# Side-chain substitutions in a minibinder against a Chroococcidiopsis mobilization protein

Target, mobilization protein from Chroococcidiopsis (possibly a single domain): MKIEKQKKNNRVTVRFNDRDYTEVKKKAKKSNTTVAEYIERSALRRELPTPPTINQVLVYQNLGKARELTFTIRNTCKLYGDRTVPTTEIMSLLEAMENHIQAAGMEAYGLGKIRTNIETATKNKEEVA

Starting minibinder: SSDAEEQFKEIKKGAKEIIKLLAKNPEIDKAFKKVRKEKGISEDDPDKDLDILFEVAKYLLNN

A model of the two together, with the target as the first chain:
């Protein structure tokens, strides 16, 4: 508990349509807060999406390629059923999948730093806000 | 969660399916069992499915 309370000297007017305002009132009541307090706390804890960086694009692209490889490998295995699958081909596809996941991990490290030095855990992000 | 996290979740789901399909081959199943023993990874640990899959791939390619 802080001994000294900072004075709230700034006012902002926001407008909601009736449906959205009803929802905000419901959420504030559930949280046992006033509507104003609920809005203030929510704004301080929430970050709006930013435009994707090149790092975020590379994460999505590499994970997308890895995901497509899972389908390729699965479908190849199903084609052979219980017979011997083409082991070298399947294992090479798994290596390609690993490379794409590793590349995505390298780019995602930059994404973690962009999130205010909070590691991958969402708990650290919420504690800072 | 982010779209990247959802994609990774789907990849892990795919990894689980691939392991089941590959293990139908007895020689590949033996490789899975050997690598799990060497790494100390249980079949009940889905967070390790990708690790096991990649280690088995390396093992079999080096044979």
């Amino acid at each position: 508990m802080k001994i000294e309370k900072q004075k709230k000297n700034n006012r902002v007017t926001v407008r909601f349509n009736d449906r959205d305002y009803t929802e905000v009132k419901k959420k504030a009541k559930k949280s046992n807060t006033t509507v104003a307090e609920y809005i203030e706390r929510s704004a301080l804890r929430r970050e709006l999406p930013t435009p994707p960086t090149i790092n975020q694009v590379l994460v999505y692209q590499n994970l997308g390629k890895a995901r497509e490889l899972t389908f390729t490998i699965r479908n190849t295995c199903k084609l052979y059923g219980d017979r011997t699958v083409p082991t070298t081909e399947i294992m090479s596809l798994l290596e390609a999948m690993e490379n794409h996941i590793q590349a995505a991990g390298m780019e995602a490290y930059g994404l973690g730093k962009i999130r205010t030095n909070i590691e991958t855990a969402t708990k650290n992000k919420e504690e800072v806000a | 969660s982010s779209d990247a996290e959802e994609q990774f979740k789907e990849i892990k789901k795919g990894a689980k399916e691939i392991i089941k399909l590959l293990a139908k081959n007895p020689e590949i199943d033996k490789a899975f069992k050997k690598v799990r023993k060497e790494k100390g990874i249980s079949e009940d640990d889905p967070d390790k499915d990708l690790d096991i899959l990649f280690e088995v791939a390396k093992y079999l390619l080096n044979n």

All structures and outcomes here are computed predictions, with no laboratory measurement behind them.

## Trial 1

Together, Ile11Glu, Glu17Ser and Phe54Arg greatly reduce predicted binding relative to the starting design, the initial baseline. The binder's Ile11 lies against target Leu63, Ala66 and Arg67, its Glu17 forms a salt bridge with Arg74, and its Phe54 meets Leu94, Met97, Glu98 and Ile101. The variant cannot be placed reliably. Charging two nonpolar contacts and removing an ion pair could each contribute.

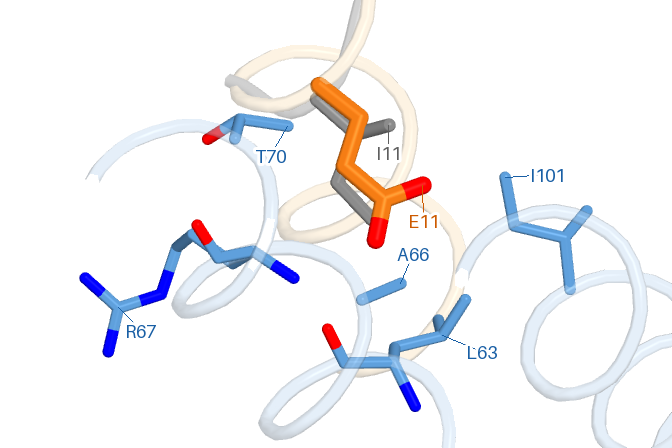
Ile11Glu laid onto the earlier pose near target Leu63, Ala66 and Arg67, with the old side chain gray, the new one orange and target residues blue. Throughout, dashed lines are the polar contacts of just the one model drawn; the discussion ignores those that don't recur across predictions.

## Trial 2

The variant with Leu21Arg and Phe54Leu is predicted to bind far less strongly than the baseline. Leu21, in the binder's first helix, rests against target Arg74, Cys77 and Lys78, where another positive charge may be repelled. Leucine at 54 offers less surface than phenylalanine. With no dependable pose, both explanations remain tentative.

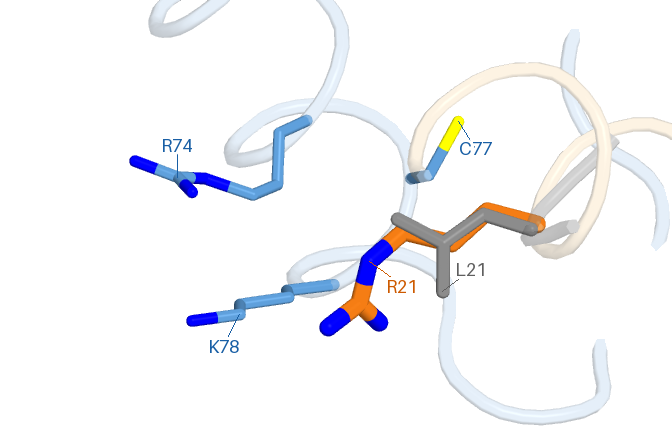
Leu21Arg with target Arg74, Cys77 and Lys78.

## Trial 3

Phe54Asp is classed as strongly affinity-reducing in the prediction. This single change in the binder's third helix leaves the binding mode unresolved. Aspartate probably fails to cover target Leu94, Met97 and Ile101, and it would bring a negative charge close to Glu98.

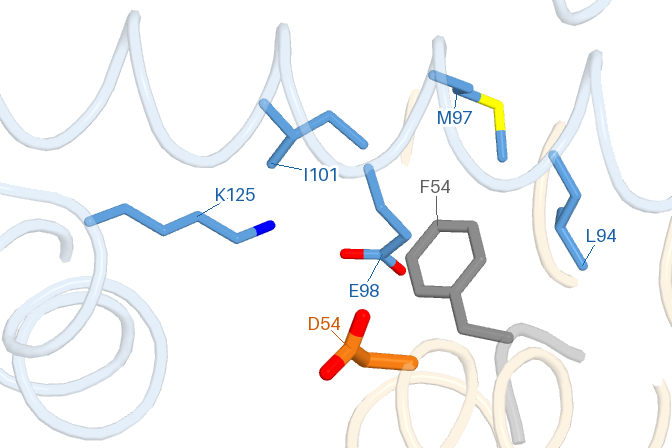
Phe54Asp with target Leu94, Met97, Glu98 and Ile101.

## Trial 4

With Glu17Arg and Leu22Glu, the complex is expected to form far less readily, and its arrangement becomes uncertain. The first substitution reverses the charge facing target Arg74, while the second puts a carboxylate where leucine touches target Cys77. Either could be responsible.

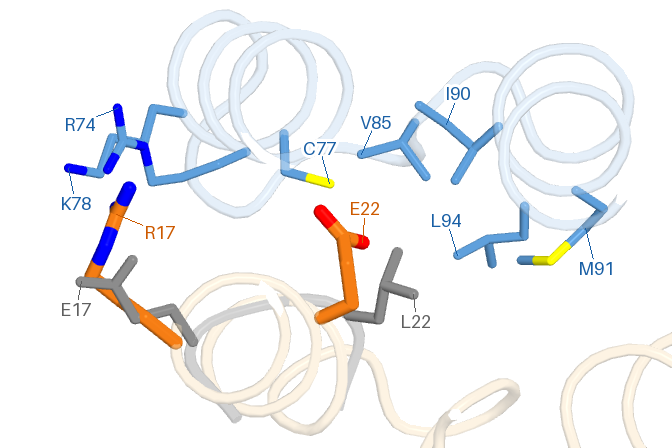
Leu22Glu and Glu17Arg laid onto the earlier pose near target Arg74, Cys77 and Ile90.

## Trial 5

In predicted binding, Ala4Pro with Lys58Arg is an improvement, and this variant becomes the baseline. The binder's residue 4 shifts its contact from target Tyr60 to Val59, and its Asp3 also leaves Tyr60. Arg58 keeps the salt bridge to target Glu98. Proline often suits the start of a helix, and arginine pairs well with carboxylates, but their contributions cannot be separated.

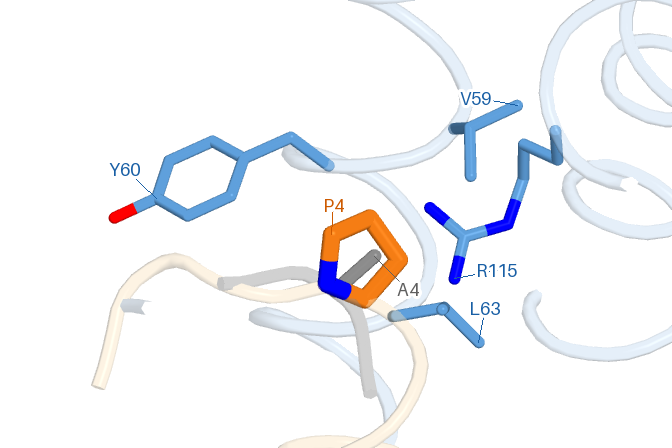
Ala4Pro with target Val59, Tyr60 and Leu63.

## Trial 6

The predicted effect of Glu17Tyr, Leu21Ile and Leu53Asp is a large reduction in binding. Tyrosine cannot keep the salt bridge to target Arg74, isoleucine reshapes the contact with Arg74, Cys77 and Lys78, and aspartate places charge beside Leu94. No trustworthy pose emerges to show which matters most.

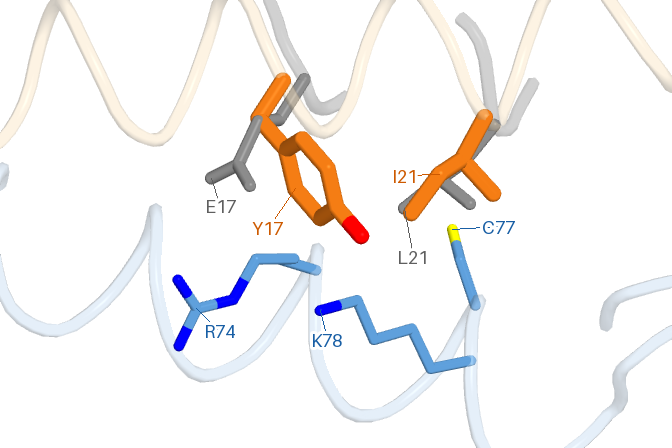
Leu21Ile and Glu17Tyr laid onto the earlier pose near target Arg74, Cys77 and Lys78.

## Trial 7

Carrying Glu5Tyr and Ile11Tyr, the binder is modelled as binding much more weakly, in no clear orientation. Its Glu5 has no persistent target contact, whereas Ile11 fits against target Leu63, Ala66, Arg67 and Thr70. Crowding by the ring at 11 is therefore the likelier cause, though it is not isolated.

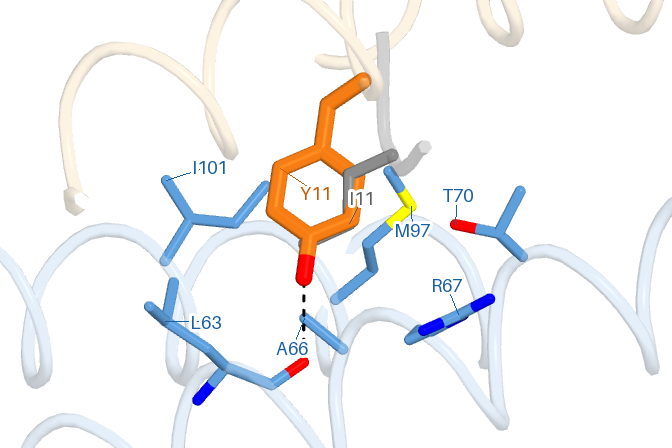
Ile11Tyr with target Leu63, Ala66, Arg67 and Thr70.

## Trial 8

Ile28Asn ranks as sharply affinity-reducing in the computation. Ile28, in the binder's second helix, only grazes target Val85, Thr87 and Met91, and asparagine makes no lasting contact. Binder Leu22 also loses target Ile90, and Leu61 loses Thr88. These wider losses suggest that the isoleucine helps hold other interface residues in place.

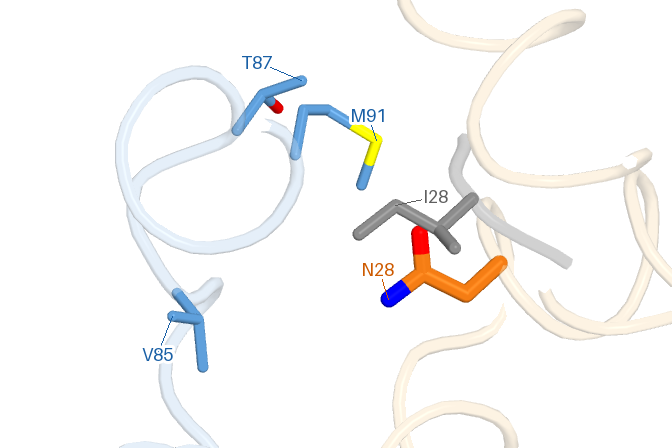
Ile28Asn with target Val85, Thr87 and Met91.

## Trial 9

If the binder undergoes Phe54Trp, the complex is predicted to form much less readily. Tryptophan keeps aromatic character, yet the variant has no convincing placement. The site among target Leu94, Met97, Glu98 and Ile101 seems to select for shape as well as hydrophobicity, and the indole may be too large.

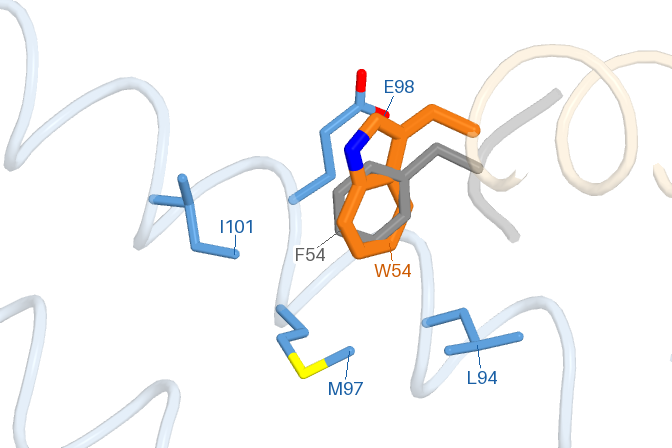
Phe54Trp with target Leu94, Met97, Glu98 and Ile101.

## Trial 10

Combining Ile18Val, Leu53Asp and Phe54Ala is a long step backward in predicted binding. Valine shortens the side chain lying against target Thr70, Ile73 and Arg74, aspartate replaces a nonpolar partner of Leu94, and alanine removes the neighbouring ring. The pose is undetermined, plausibly because so much nonpolar surface disappears at once.

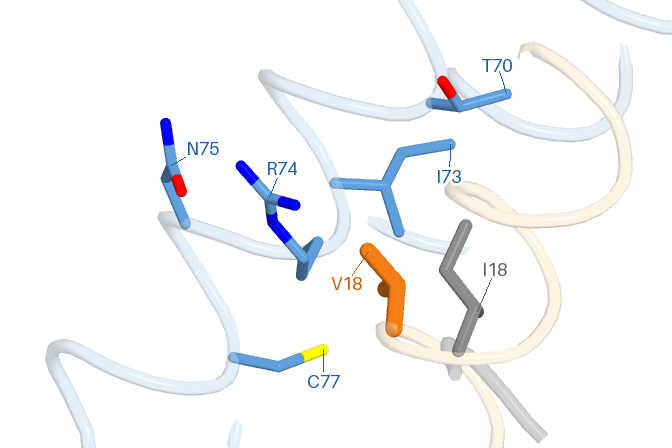
Ile18Val laid onto the earlier pose near target Thr70, Ile73 and Arg74.

## Trial 11

The effect of Glu5Phe on predicted binding is about neutral, and the baseline keeps glutamate. Neither side chain at this first-helix position engages the target consistently, so the added ring apparently has nothing to cover.

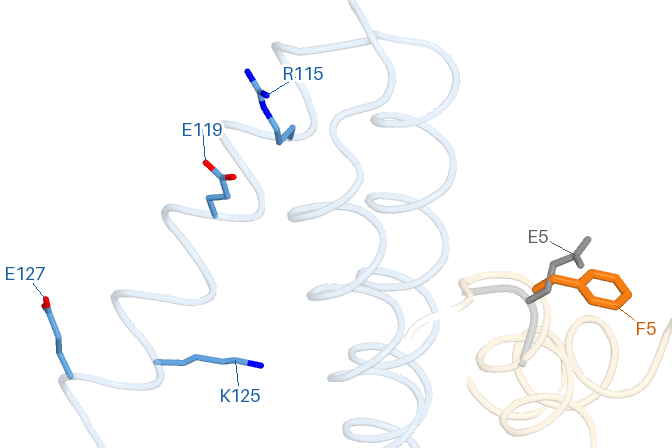
Glu5Phe with target Arg115, Glu119, Lys125 and Glu127.

## Trial 12

The variant with Asp3Lys, Phe54Tyr and Ala57Glu is expected to bind far less strongly, and its position is unclear. Binder Asp3 has no regular target contact in the baseline. Tyrosine adds a hydroxyl to the largely nonpolar site at 54, and glutamate adds bulk and charge where Ala57 meets target Met91 and Leu94. Both are plausible liabilities.

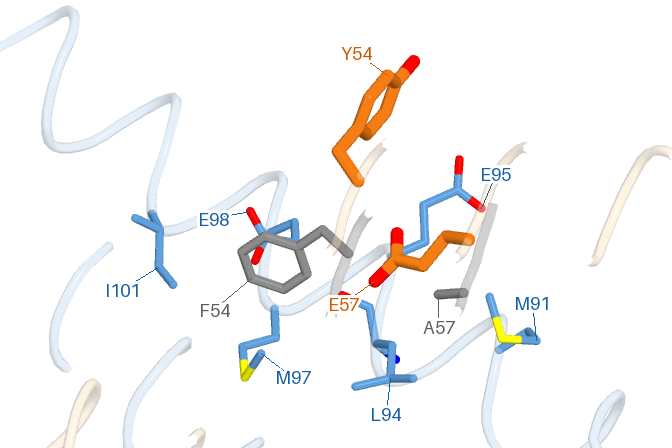
Ala57Glu and Phe54Tyr with target Met91, Leu94, Met97 and Ile101.

## Trial 13

For Pro4Leu, the predicted classification is strongly affinity-reducing. Leucine retains target Val59 and adds Tyr60, while binder Gln7 gains a hydrogen bond to the backbone of target Gly64. These contacts do not explain the loss. Proline's value may lie in restraining the start of the helix.

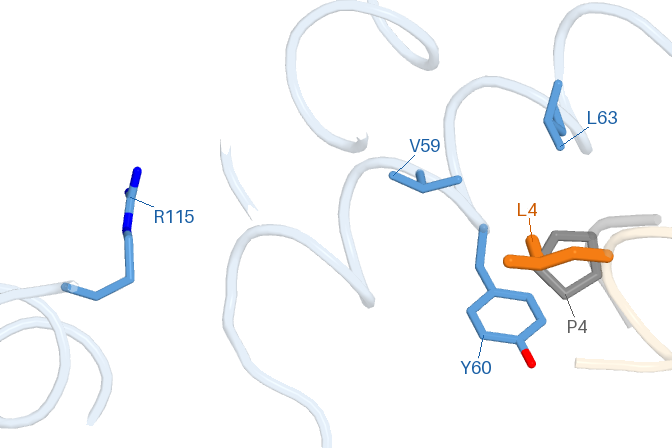
Pro4Leu with target Val59, Tyr60 and Leu63.

## Trial 14

After Leu50Met, Leu53Phe and Phe54Ile, the complex is expected to form far less readily. All remain hydrophobic, but they reshape the third-helix surface facing target Leu94, Met97 and Ile101, and no credible pose results. Close steric fit appears to matter, although no single substitution can be blamed.

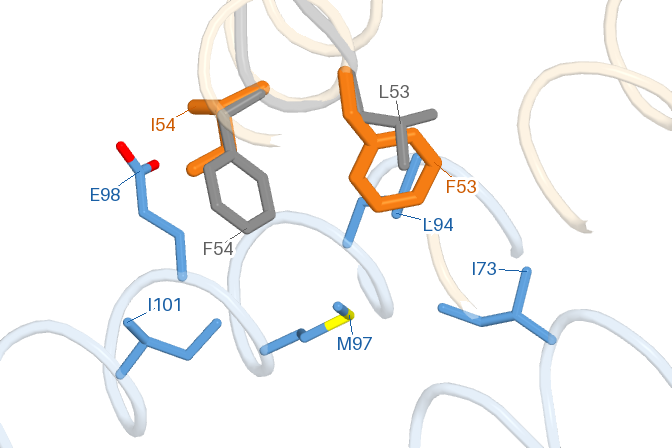
Phe54Ile and Leu53Phe laid onto the earlier pose near target Leu94, Met97 and Ile101.

## Trial 15

In modelled binding, Glu10Leu is a step backward. The binder's Glu10 both lies along target Arg67 and forms a salt bridge with it. Leucine keeps the contact but not the charge pairing, which probably accounts for the decline.

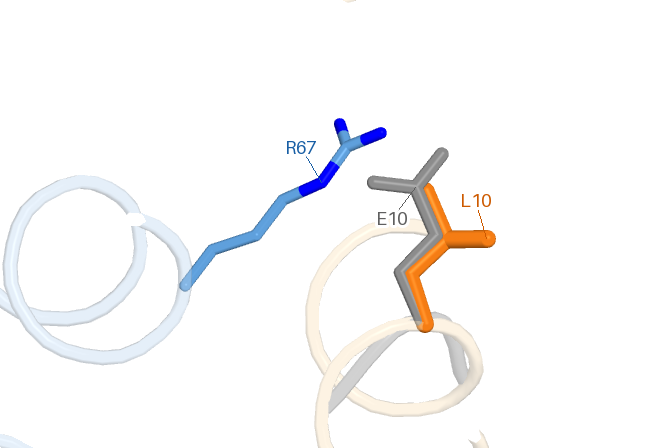
Glu10Leu with target Arg67, the old binder laid onto the new pose.

## Trial 16

The computed effect of Asp51Leu on binding is an improvement, and it enters the baseline. Neither residue holds a steady target contact here, and binder Leu61 loses target Thr88, so the contacts leave the gain unexplained. Leucine's greater helix propensity might stabilize the binder's third helix.

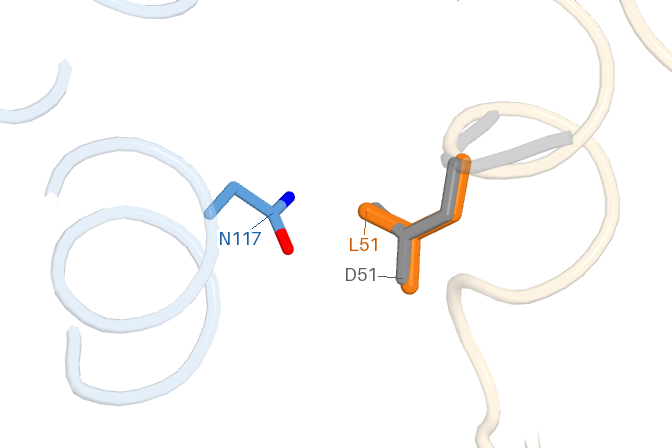
Asp51Leu with target Asn117, the old binder laid onto the new pose.

## Trial 17

With Gln7Ile, Ile19Ser and Asn25Glu, the binder is predicted to bind more strongly, and all three are carried forward. Gln7 touches target Leu63, whereas isoleucine also reaches Tyr60 and Arg67. In a binder loop, Asn25 only brushes target Thr84 and Val85, while glutamate settles against both and hydrogen-bonds to the Val85 backbone. Residue 19 stays out of steady contact. Positions 7 and 25 are thus the likely contributors, though neither is tested alone.

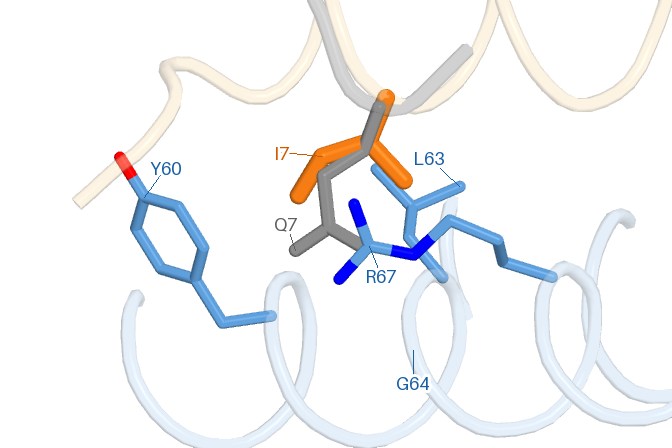
Gln7Ile with target Tyr60, Leu63, Gly64 and Arg67.

## Trial 18

Ile18Leu is predicted to be severely affinity-reducing. Isoleucine sits against target Thr70, Ile73 and Arg74, but with leucine the binder shifts, and residue 18 merely skims Leu63, Ile101, Ala104, Gly105 and Ala108. Binder Leu21 loses target Cys77 and Lys78, and Glu25 loses Thr84. Because the two side chains are isomers, the position of the branch probably governs the fit.

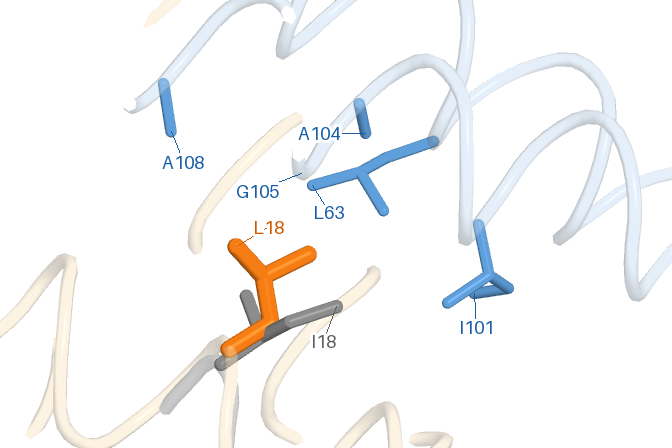
Ile18Leu with target Leu63, Ile101 and Ala104, the old binder laid onto the new pose.

## What the target wants from a binder

The best design, from trial 17, carries Ala4Pro, Gln7Ile, Ile19Ser, Asn25Glu, Asp51Leu and Lys58Arg. Its interface is modelled with confidence, and its predicted binding is far better than that of the starting design.

Final sequence: SSDPEEIFKEIKKGAKEISKLLAKEPEIDKAFKKVRKEKGISEDDPDKDLLILFEVARYLLNN

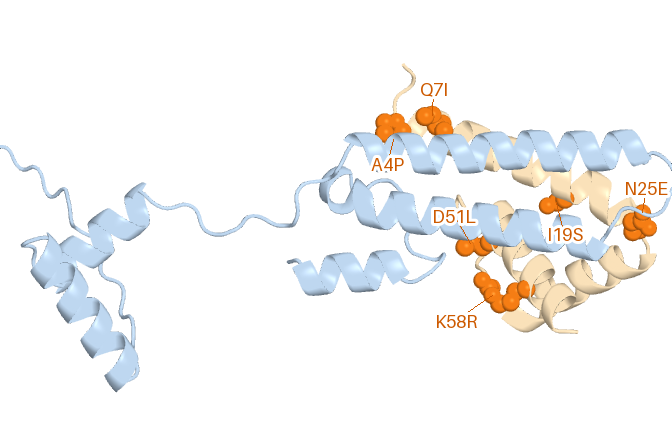
The final complex, with the target pale blue, the binder pale orange and side chains that differ from the start as orange spheres.

The predictions favor a closely fitted nonpolar surface. On the binder's first helix, Ile7, Ile11, Ile18, Leu21 and Leu22 follow the target from Tyr60 to Lys78. On the third, Leu50, Leu53, Phe54, Ala57, Leu60 and Leu61 cover target Met91, Leu94, Met97 and Ile101, and Leu51 touches Ile118 in the final model. Single substitutions most directly support phenylalanine at 54, isoleucine at 18 and 28, proline at 4 and leucine at 51.

Around this surface, the predictions favor complementary polar groups: binder Glu10 with target Arg67, Glu17 with Arg74 and Lys78, Arg58 with Glu98, and Glu25 with the Val85 backbone. Only the first of these is tested in isolation.

They disfavor charged or polar residues at the nonpolar contacts, the loss of the charge at 10, and changes of size or branching at 18 and 54, even those that look conservative.